# Reading a nanobody interface on a bacterial DUF4139 protein

The surface this nanobody covers is a patch of strands and neighboring loops on a bacterial DUF4139 domain-containing protein. It mixes nonpolar side chains and exposed backbone with glutamates and arginines.

Target sequence: MPVRKRLVYYGAQDYYRNSYGTPIGNQKVGVYLEIRNGKADHLGLPLPKGKVRVYKADASGSQEFVGEDWIDHTPEDERVKIKMGNAFDLVGERTQKDWRRIADRVWEVEWEIVLRNHKKLGQIVTVIEPVPGDWQVLSSTHPCEKSDRHTLTWELAVPREGVAKLVYRLRTRY

Starting nanobody (VHH): DVQLQASGGGSVQAGGSLRLSCVASQNTSIFKQVGWYRQVPGSQRERVALIDGDNPAYAGSVEGRFTISRDNAKNSIYLQMNNLKPEDSAVYYCRAWRRNTYWGQGTQVTVSS

A model of the two together, with the target as the first chain:
Amino acid sequence: MPVRKRLVYYGAQDYYRNSYGTPIGNQKVGVYLEIRNGKADHLGLPLPKGKVRVYKADASGSQEFVGEDWIDHTPEDERVKIKMGNAFDLVGERTQKDWRRIADRVWEVEWEIVLRNHKKLGQIVTVIEPVPGDWQVLSSTHPCEKSDRHTLTWELAVPREGVAKLVYRLRTRY
Amino acid sequence: DVQLQASGGGSVQAGGSLRLSCVASQNTSIFKQVGWYRQVPGSQRERVALIDGDNPAYAGSVEGRFTISRDNAKNSIYLQMNNLKPEDSAVYYCRAWRRNTYWGQGTQVTVSS
Repeated sequence: MPVRKRLVYYGAQDYYRNSYGTPIGNQKVGVYLEIRNGKADHLGLPLPKGKVRVYKADASGSQEFVGEDWIDHTPEDERVKIKMGNAFDLVGERTQKDWRRIADRVWEVEWEIVLRNHKKLGQIVTVIEPVPGDWQVLSSTHPCEKSDRHTLTWELAVPREGVAKLVYRLRTRY
Repeated sequence: DVQLQASGGGSVQAGGSLRLSCVASQNTSIFKQVGWYRQVPGSQRERVALIDGDNPAYAGSVEGRFTISRDNAKNSIYLQMNNLKPEDSAVYYCRAWRRNTYWGQGTQVTVSS
């Protein structure tokens, strides 16, 4: 079964307010396991909604629990993404650098995403951002791809013991 | 317009080495990100190695075995692959980006036991 392990930053998730009412944005980079539900992988059947537990065999054949997650009913040939936890040595910060009205029902926003890597090795981190309405990317410091109608994805190389900064500007019409 | 030509694939036994090359029709110094991706039939293309500016990074499955480099004097992007394993068998694609994304045509790597 082809399985991929990915580091993913969802900058717009997990907002909360501290005891003083101050909004705190997401700082966590998640570790995810992606599994394809396909016939070539001997899975090829719709997966029922429920809790999935993932185990990894070590060199001795003993199984080690690596993660669990809830999944929705998964059609054949779809990918299942299971969150295994958070990467403690990676920190993200998401800042709105600019927000303005350009015309009636037309807005522009500029986002800055800073990823800090405390590991001794360079890490590839996938950044996922929501994009509402009818949108257009006006500028980006890194290549982005549309993963679905309302989701943009970047792949960033975050240097060992260093920082990567993504800045992008979005125009939205509603 | 930018064209990328990938080469250097082939068949090798496990533990062997290959060096992939990707030659651009323009000077590679203009690209803000370059990288190598790979694809096995029935799977999505996965990232293998990237250079962001001057900062290389690797997927965990190849770290310590693969080295990405760029030689702007030769308009080339390289992937040195050492200690190859059967699971490294795939079509390898180079990618370059400045404002648009450009892909090479792919080169097949086959690693046998």

Residues are numbered sequentially along each chain, without an antibody numbering scheme. All structures here are models, so every effect on binding is a prediction rather than a measurement.

A script makes each candidate by changing the incumbent, the best design so far, and the two are then compared. Changes are always in the binder.

## 1. N55R

Problem: Binder N55, in CDR2, rests against P159 in a target loop. What happens when it becomes arginine?

Solution: The change is computed to be strongly unfavorable, and the starting design stays. The model cannot place this candidate reliably. A long, charged side chain may be hard to accommodate beside the proline.

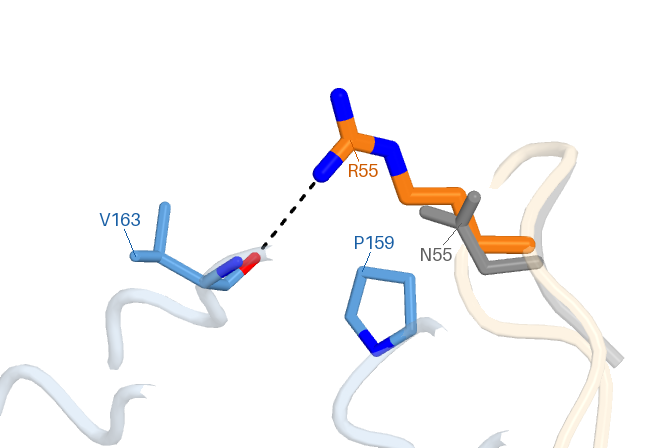
N55R near target P159 and V163, with the old side chain in gray, the new one in orange and target residues in blue. These views use one predicted model apiece and draw its polar contacts as dashes; the text follows the consensus of the predictions, so the two can differ.

## 2. V34L

Problem: Binder V34, in CDR1, makes no lasting contact with the target. Does leucine make a difference?

Solution: V34L is computed to be favorable and joins the incumbent. Leucine makes no lasting contact either, so the interface does not explain the gain. It might improve packing within the nanobody.

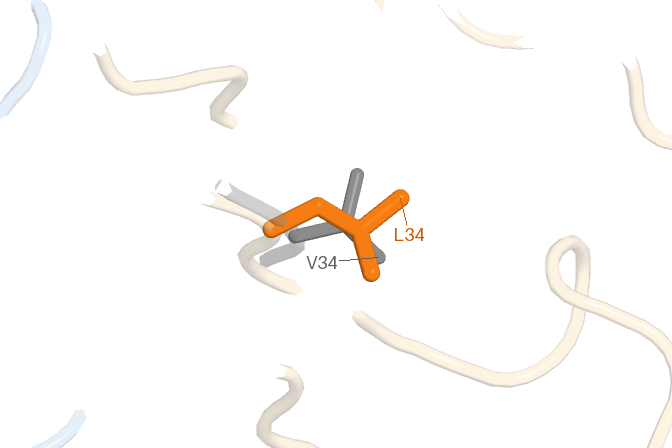
V34L, with no target residue close enough to draw.

## 3. L50E and R95K

Problem: In CDR2, binder L50 lies against target I124 and E155. In CDR3, R95 leans on target P143 and forms a salt bridge with E145. How do glutamate and lysine fare in their places?

Solution: The pair is computed to be highly unfavorable and is dropped. No dependable binding arrangement emerges. Glutamate would bring a negative charge beside target E155, a plausible cost, though its effect cannot be separated from the lysine's.

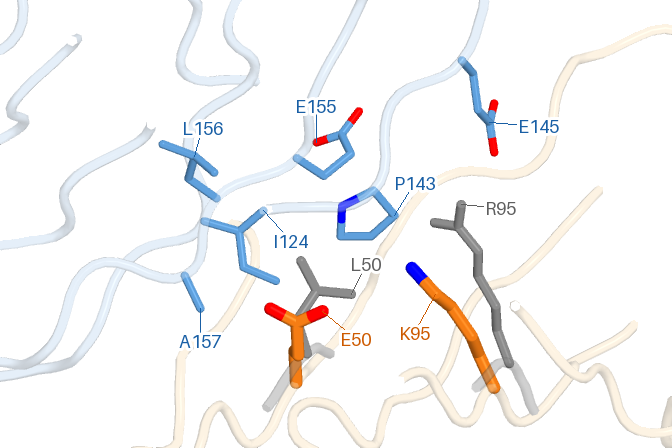
L50E and R95K among target I124, P143, E145 and E155.

## 4. Y58S and R95T

Problem: Binder Y58, in CDR2, contacts target L121, while R95 meets P143 and E145. What comes of shortening them to serine and threonine?

Solution: Together they are computed to be strongly favorable, and both are carried forward. S58 only grazes target I124, and T95 has no persistent contact. These sparser contacts do not explain the gain. Removing bulk may let the binder settle better, but neither change can claim the credit alone.

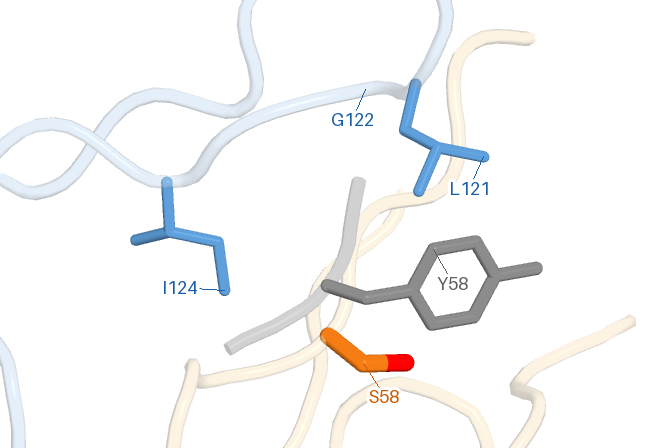
Y58S beside target L121, G122 and I124.

## 5. D52N and S58Y

Problem: Binder D52, in CDR2, sits against target A157 and hydrogen-bonds to its backbone, while S58 grazes I124. What if asparagine takes position 52 and tyrosine returns to 58?

Solution: This candidate is computed to be unfavorable and is set aside. Y58 regains target L121 and makes backbone-to-backbone hydrogen bonds with G122 and I124. However, N52 only brushes H142 and A157, and binder Q33 loses its hydrogen bond to the target E155 backbone. Those losses may outweigh the additions.

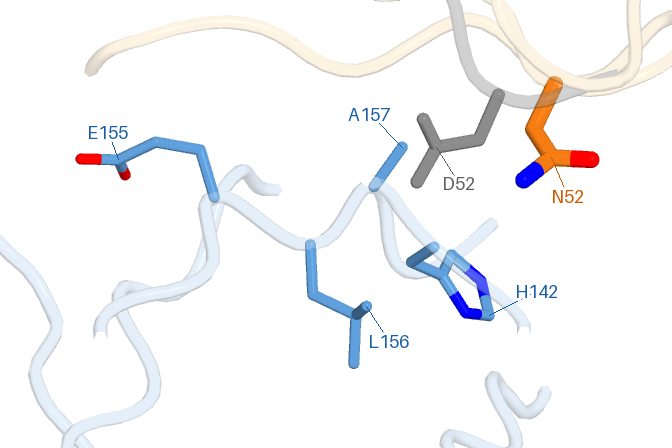
D52N near target H142, E155, L156 and A157.

## 6. D52S and A57M

Problem: Binder D52 bonds to the target A157 backbone, and A57, also in CDR2, nestles against G122, Q123 and A157. How does the interface respond to serine at 52 and methionine at 57?

Solution: The effect is computed to be very unfavorable, so the incumbent stands. The binder's placement becomes uncertain. Serine may be too short to reach the backbone, methionine may crowd the alanine's niche, or both.

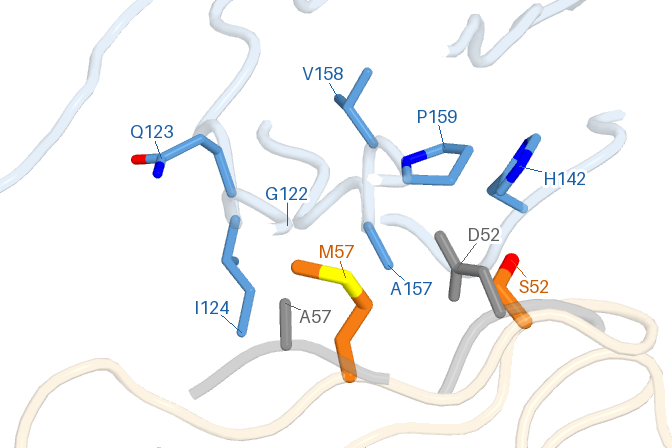
A57M and D52S near target G122, Q123, I124 and A157.

## 7. K32S and L50F

Problem: Binder K32, in CDR1, lightly touches target T141, and L50 lies on I124 and E155. What do serine at 32 and phenylalanine at 50 do?

Solution: They are computed to be unfavorable by a wide margin, and neither is kept. The model finds no convincing fit. Phenylalanine is nonpolar like leucine, but its rigid ring may be the wrong shape here. K32S could also contribute.

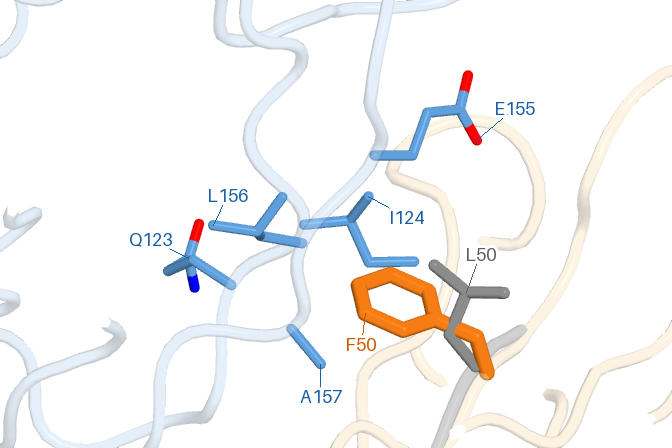
L50F overlaid on the earlier design's pose, near target I124, E155 and L156.

## 8. A59W and W97Y

Problem: Binder A59, in CDR2, skims target I124, while W97, in CDR3, covers the target loop of T141, H142 and P143. What follows from tryptophan at 59 and tyrosine at 97?

Solution: A large unfavorable effect is computed, and the incumbent remains. There is no trustworthy complex to inspect. Tyrosine offers the loop less ring surface, and tryptophan adds considerable bulk at 59, so either could be responsible.

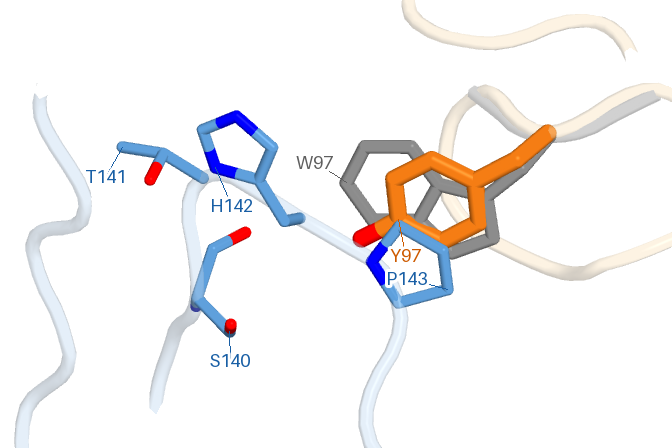
W97Y overlaid on the earlier design's pose, beside target T141, H142 and P143.

## 9. A59V

Problem: Binder A59 makes only glancing contact with target I124. How does valine compare?

Solution: Valine is computed to be unfavorable, so alanine stays. V59 still only skims I124, while binder R38 now lies near target R4, putting positive charges together. The extra bulk may shift the binder without adding useful packing.

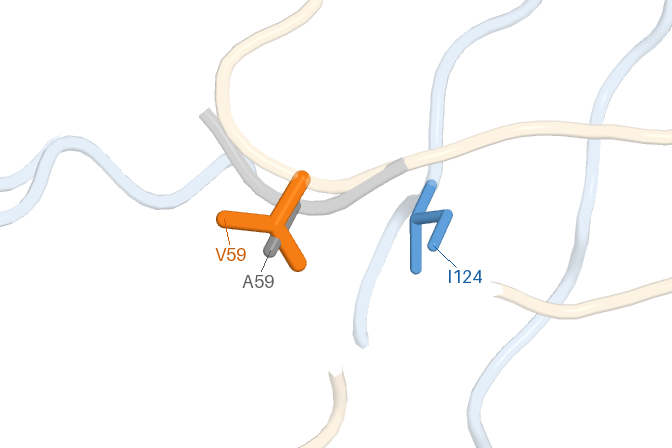
A59V next to target I124.

## 10. L50K

Problem: Binder L50 contacts both the nonpolar I124 and the acidic E155 of the target. What does lysine do there?

Solution: L50K is computed to be strongly unfavorable and is discarded. K50 lies against I124 and A157 and hydrogen-bonds to the E155 backbone, without forming a salt bridge. Binder Q33 loses its own bond to that backbone, and W97 loses target T141 and H142. The site seems to suit a compact nonpolar side chain, even with an acid nearby.

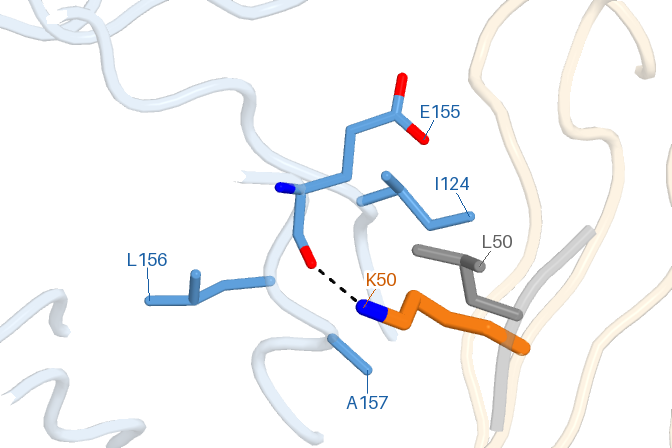
L50K among target I124, E155, L156 and A157.

## 11. D52Q and T95R

Problem: Binder D52 holds the target A157 backbone, and T95 has no regular partner. What happens with glutamine at 52 and arginine back at 95?

Solution: The combination is computed to be favorable and becomes the incumbent. Q52 keeps the packing and hydrogen bond at A157, while R95 recovers target P143 and the E145 salt bridge. Binder R47 gains a hydrogen bond to target T126, and L50 now reaches L156.

Both the salt bridge and a longer, neutral side chain at 52 could help. The result also suggests, without proving it, that candidate 4's gain came from Y58S.

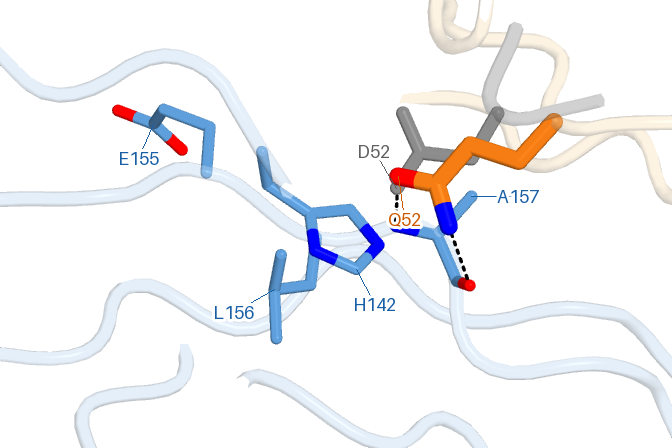
D52Q near target H142, E155, L156 and A157.

## 12. A59L and W97L

Problem: Binder A59 skims target I124, and W97 spans T141, H142 and P143. How does leucine at both positions perform?

Solution: This pair is computed to be heavily unfavorable and goes no further. L59 contacts target R6, but L97 retains only P143. Binder Q52 gains a hydrogen bond to the target E155 backbone as Q33 loses one. Binder R47 also loses its bond to T126, and L50 its contact with E155. Reduced loop coverage and added bulk at 59 may both disturb the fit.

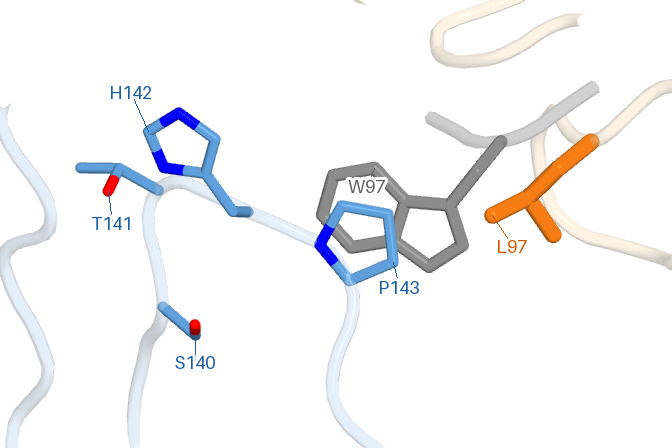
W97L beside target S140, T141, H142 and P143.

## 13. S58A

Problem: Binder S58 now brushes target G122 and I124. What does removing its hydroxyl group do?

Solution: The change is computed to be roughly neutral, and serine is retained. A58 still brushes I124. The hydroxyl appears dispensable, with either small side chain serving about equally well.

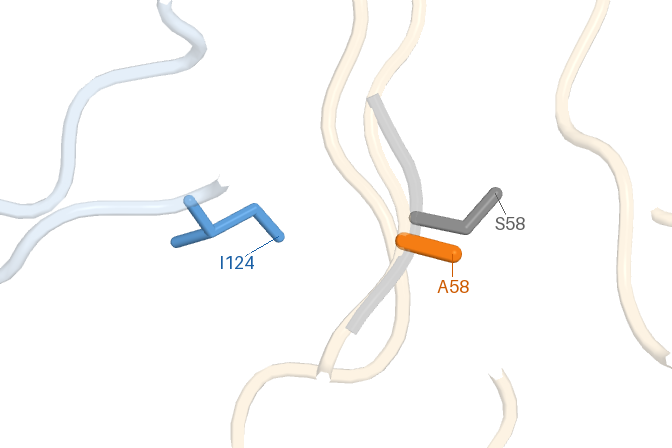
S58A next to target I124.

## 14. L50A and N55T

Problem: Binder L50 sits against target I124, E155 and L156, and N55 against P159. What is the effect of alanine at 50 and threonine at 55?

Solution: It is computed to be sharply unfavorable, leaving the incumbent in place. The model settles on no reliable orientation. Alanine probably leaves a gap where leucine packed, though threonine's branched shape may also fit poorly beside the proline.

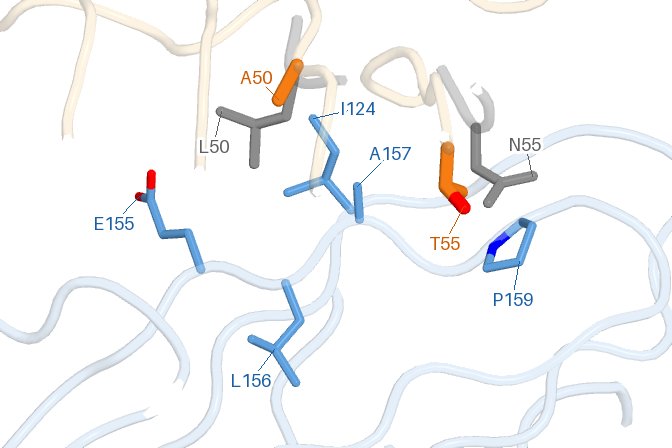
L50A and N55T near target I124, E155, L156 and P159.

## 15. L50F and S58T

Problem: Binder L50 meets target I124, E155 and L156, while S58 lightly contacts G122 and I124. How does phenylalanine at 50 fare alongside threonine at 58?

Solution: The candidate is computed to be far less favorable and is not adopted. Its position on the target is unresolved. L50F has now accompanied large setbacks with different partners, which casts suspicion on the ring without isolating it.

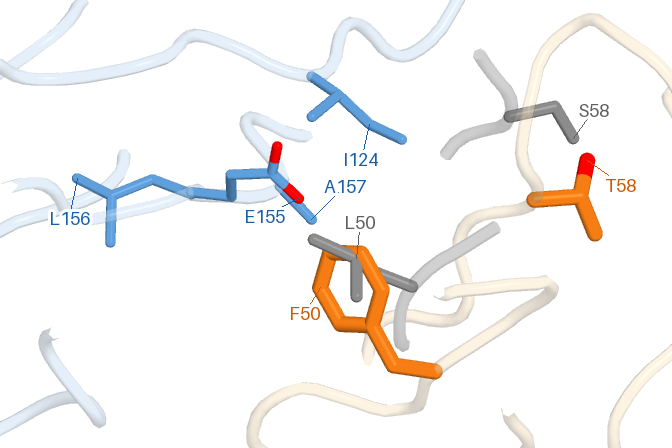
L50F and S58T near target I124, E155, L156 and A157.

## 16. L50Q and W97M

Problem: Binder L50 rests on target I124, E155 and L156, and W97 on the T141–P143 loop. What do glutamine at 50 and methionine at 97 bring?

Solution: They are computed to be unfavorable, and the incumbent holds. Q50 contacts I124 and hydrogen-bonds to the E155 backbone, while M97 keeps only P143. Binder Q52 and S58 gain bonds to the target backbone at E155 and G122, respectively, and N55 reaches A157.

Meanwhile, binder Q33 loses its bond to E155 and E46 its salt bridge with target R4, although binder R47 no longer lies near the like-charged R6. The new bonds apparently cannot make up for the losses.

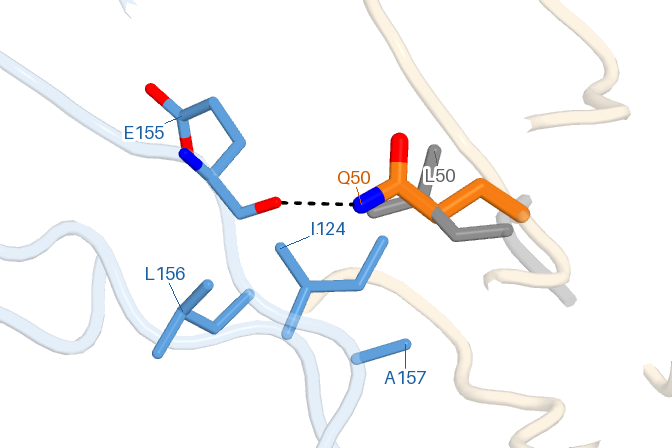
L50Q among target I124, E155, L156 and A157.

## 17. L50W and A57M

Problem: Binder L50 contacts target I124, E155 and L156, and nearby A57 fits against G122, Q123, I124 and A157. What if they become tryptophan and methionine?

Solution: The result is computed to be strongly unfavorable, and both changes are rejected. No credible bound arrangement is found. Enlarging side chains that already lie close against the target probably causes crowding, though the blame cannot be divided.

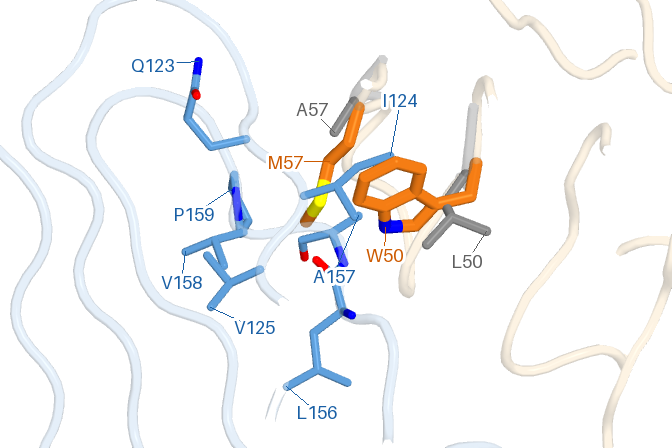
A57M and L50W overlaid on the earlier design's pose, near target Q123, I124, L156 and A157.

## What this target wants

The best design is candidate 11, which differs from the start by V34L, D52Q and Y58S. It is computed to be far more favorable than the starting nanobody, and its interface is modeled with confidence.

Final nanobody: DVQLQASGGGSVQAGGSLRLSCVASQNTSIFKQLGWYRQVPGSQRERVALIQGDNPASAGSVEGRFTISRDNAKNSIYLQMNNLKPEDSAVYYCRAWRRNTYWGQGTQVTVSS

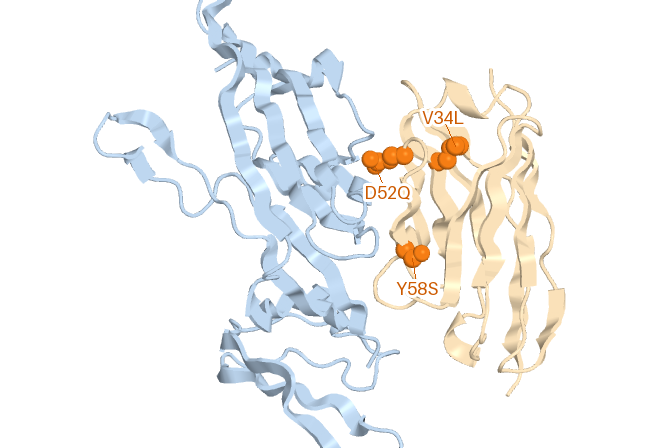
The final complex, with the target in pale blue, the binder in pale orange and side chains that differ from the start as orange spheres.

In CDR2, the predictions favor a medium-sized nonpolar side chain at binder position 50, where leucine meets target I124, E155 and L156. They favor a polar group at 52 that reaches the target A157 backbone, asparagine at 55 against P159, and small residues at 57, 58 and 59.

In CDR3, they favor tryptophan's broad ring at 97 over the target T141–P143 loop. The best design also has arginine at 95 paired with target E145, though that salt bridge does not appear essential. In CDR1, leucine is preferred to valine at 34, away from the interface.

Positions that were never varied carry the rest. Binder Q33 bonds to the target E155 backbone, R47 to E155 and T126, E46 to R4, E63 to Q123, and the G42 backbone to R36.

The predictions argue against lysine at 50, arginine at 55 and added bulk at 59. With less certainty, because the changes came in pairs, they also discourage other replacements at 50, methionine at 57 and smaller side chains at 97. Throughout, they favor preserving the close fit of binder L50 and W97 over trading it for extra hydrogen bonds.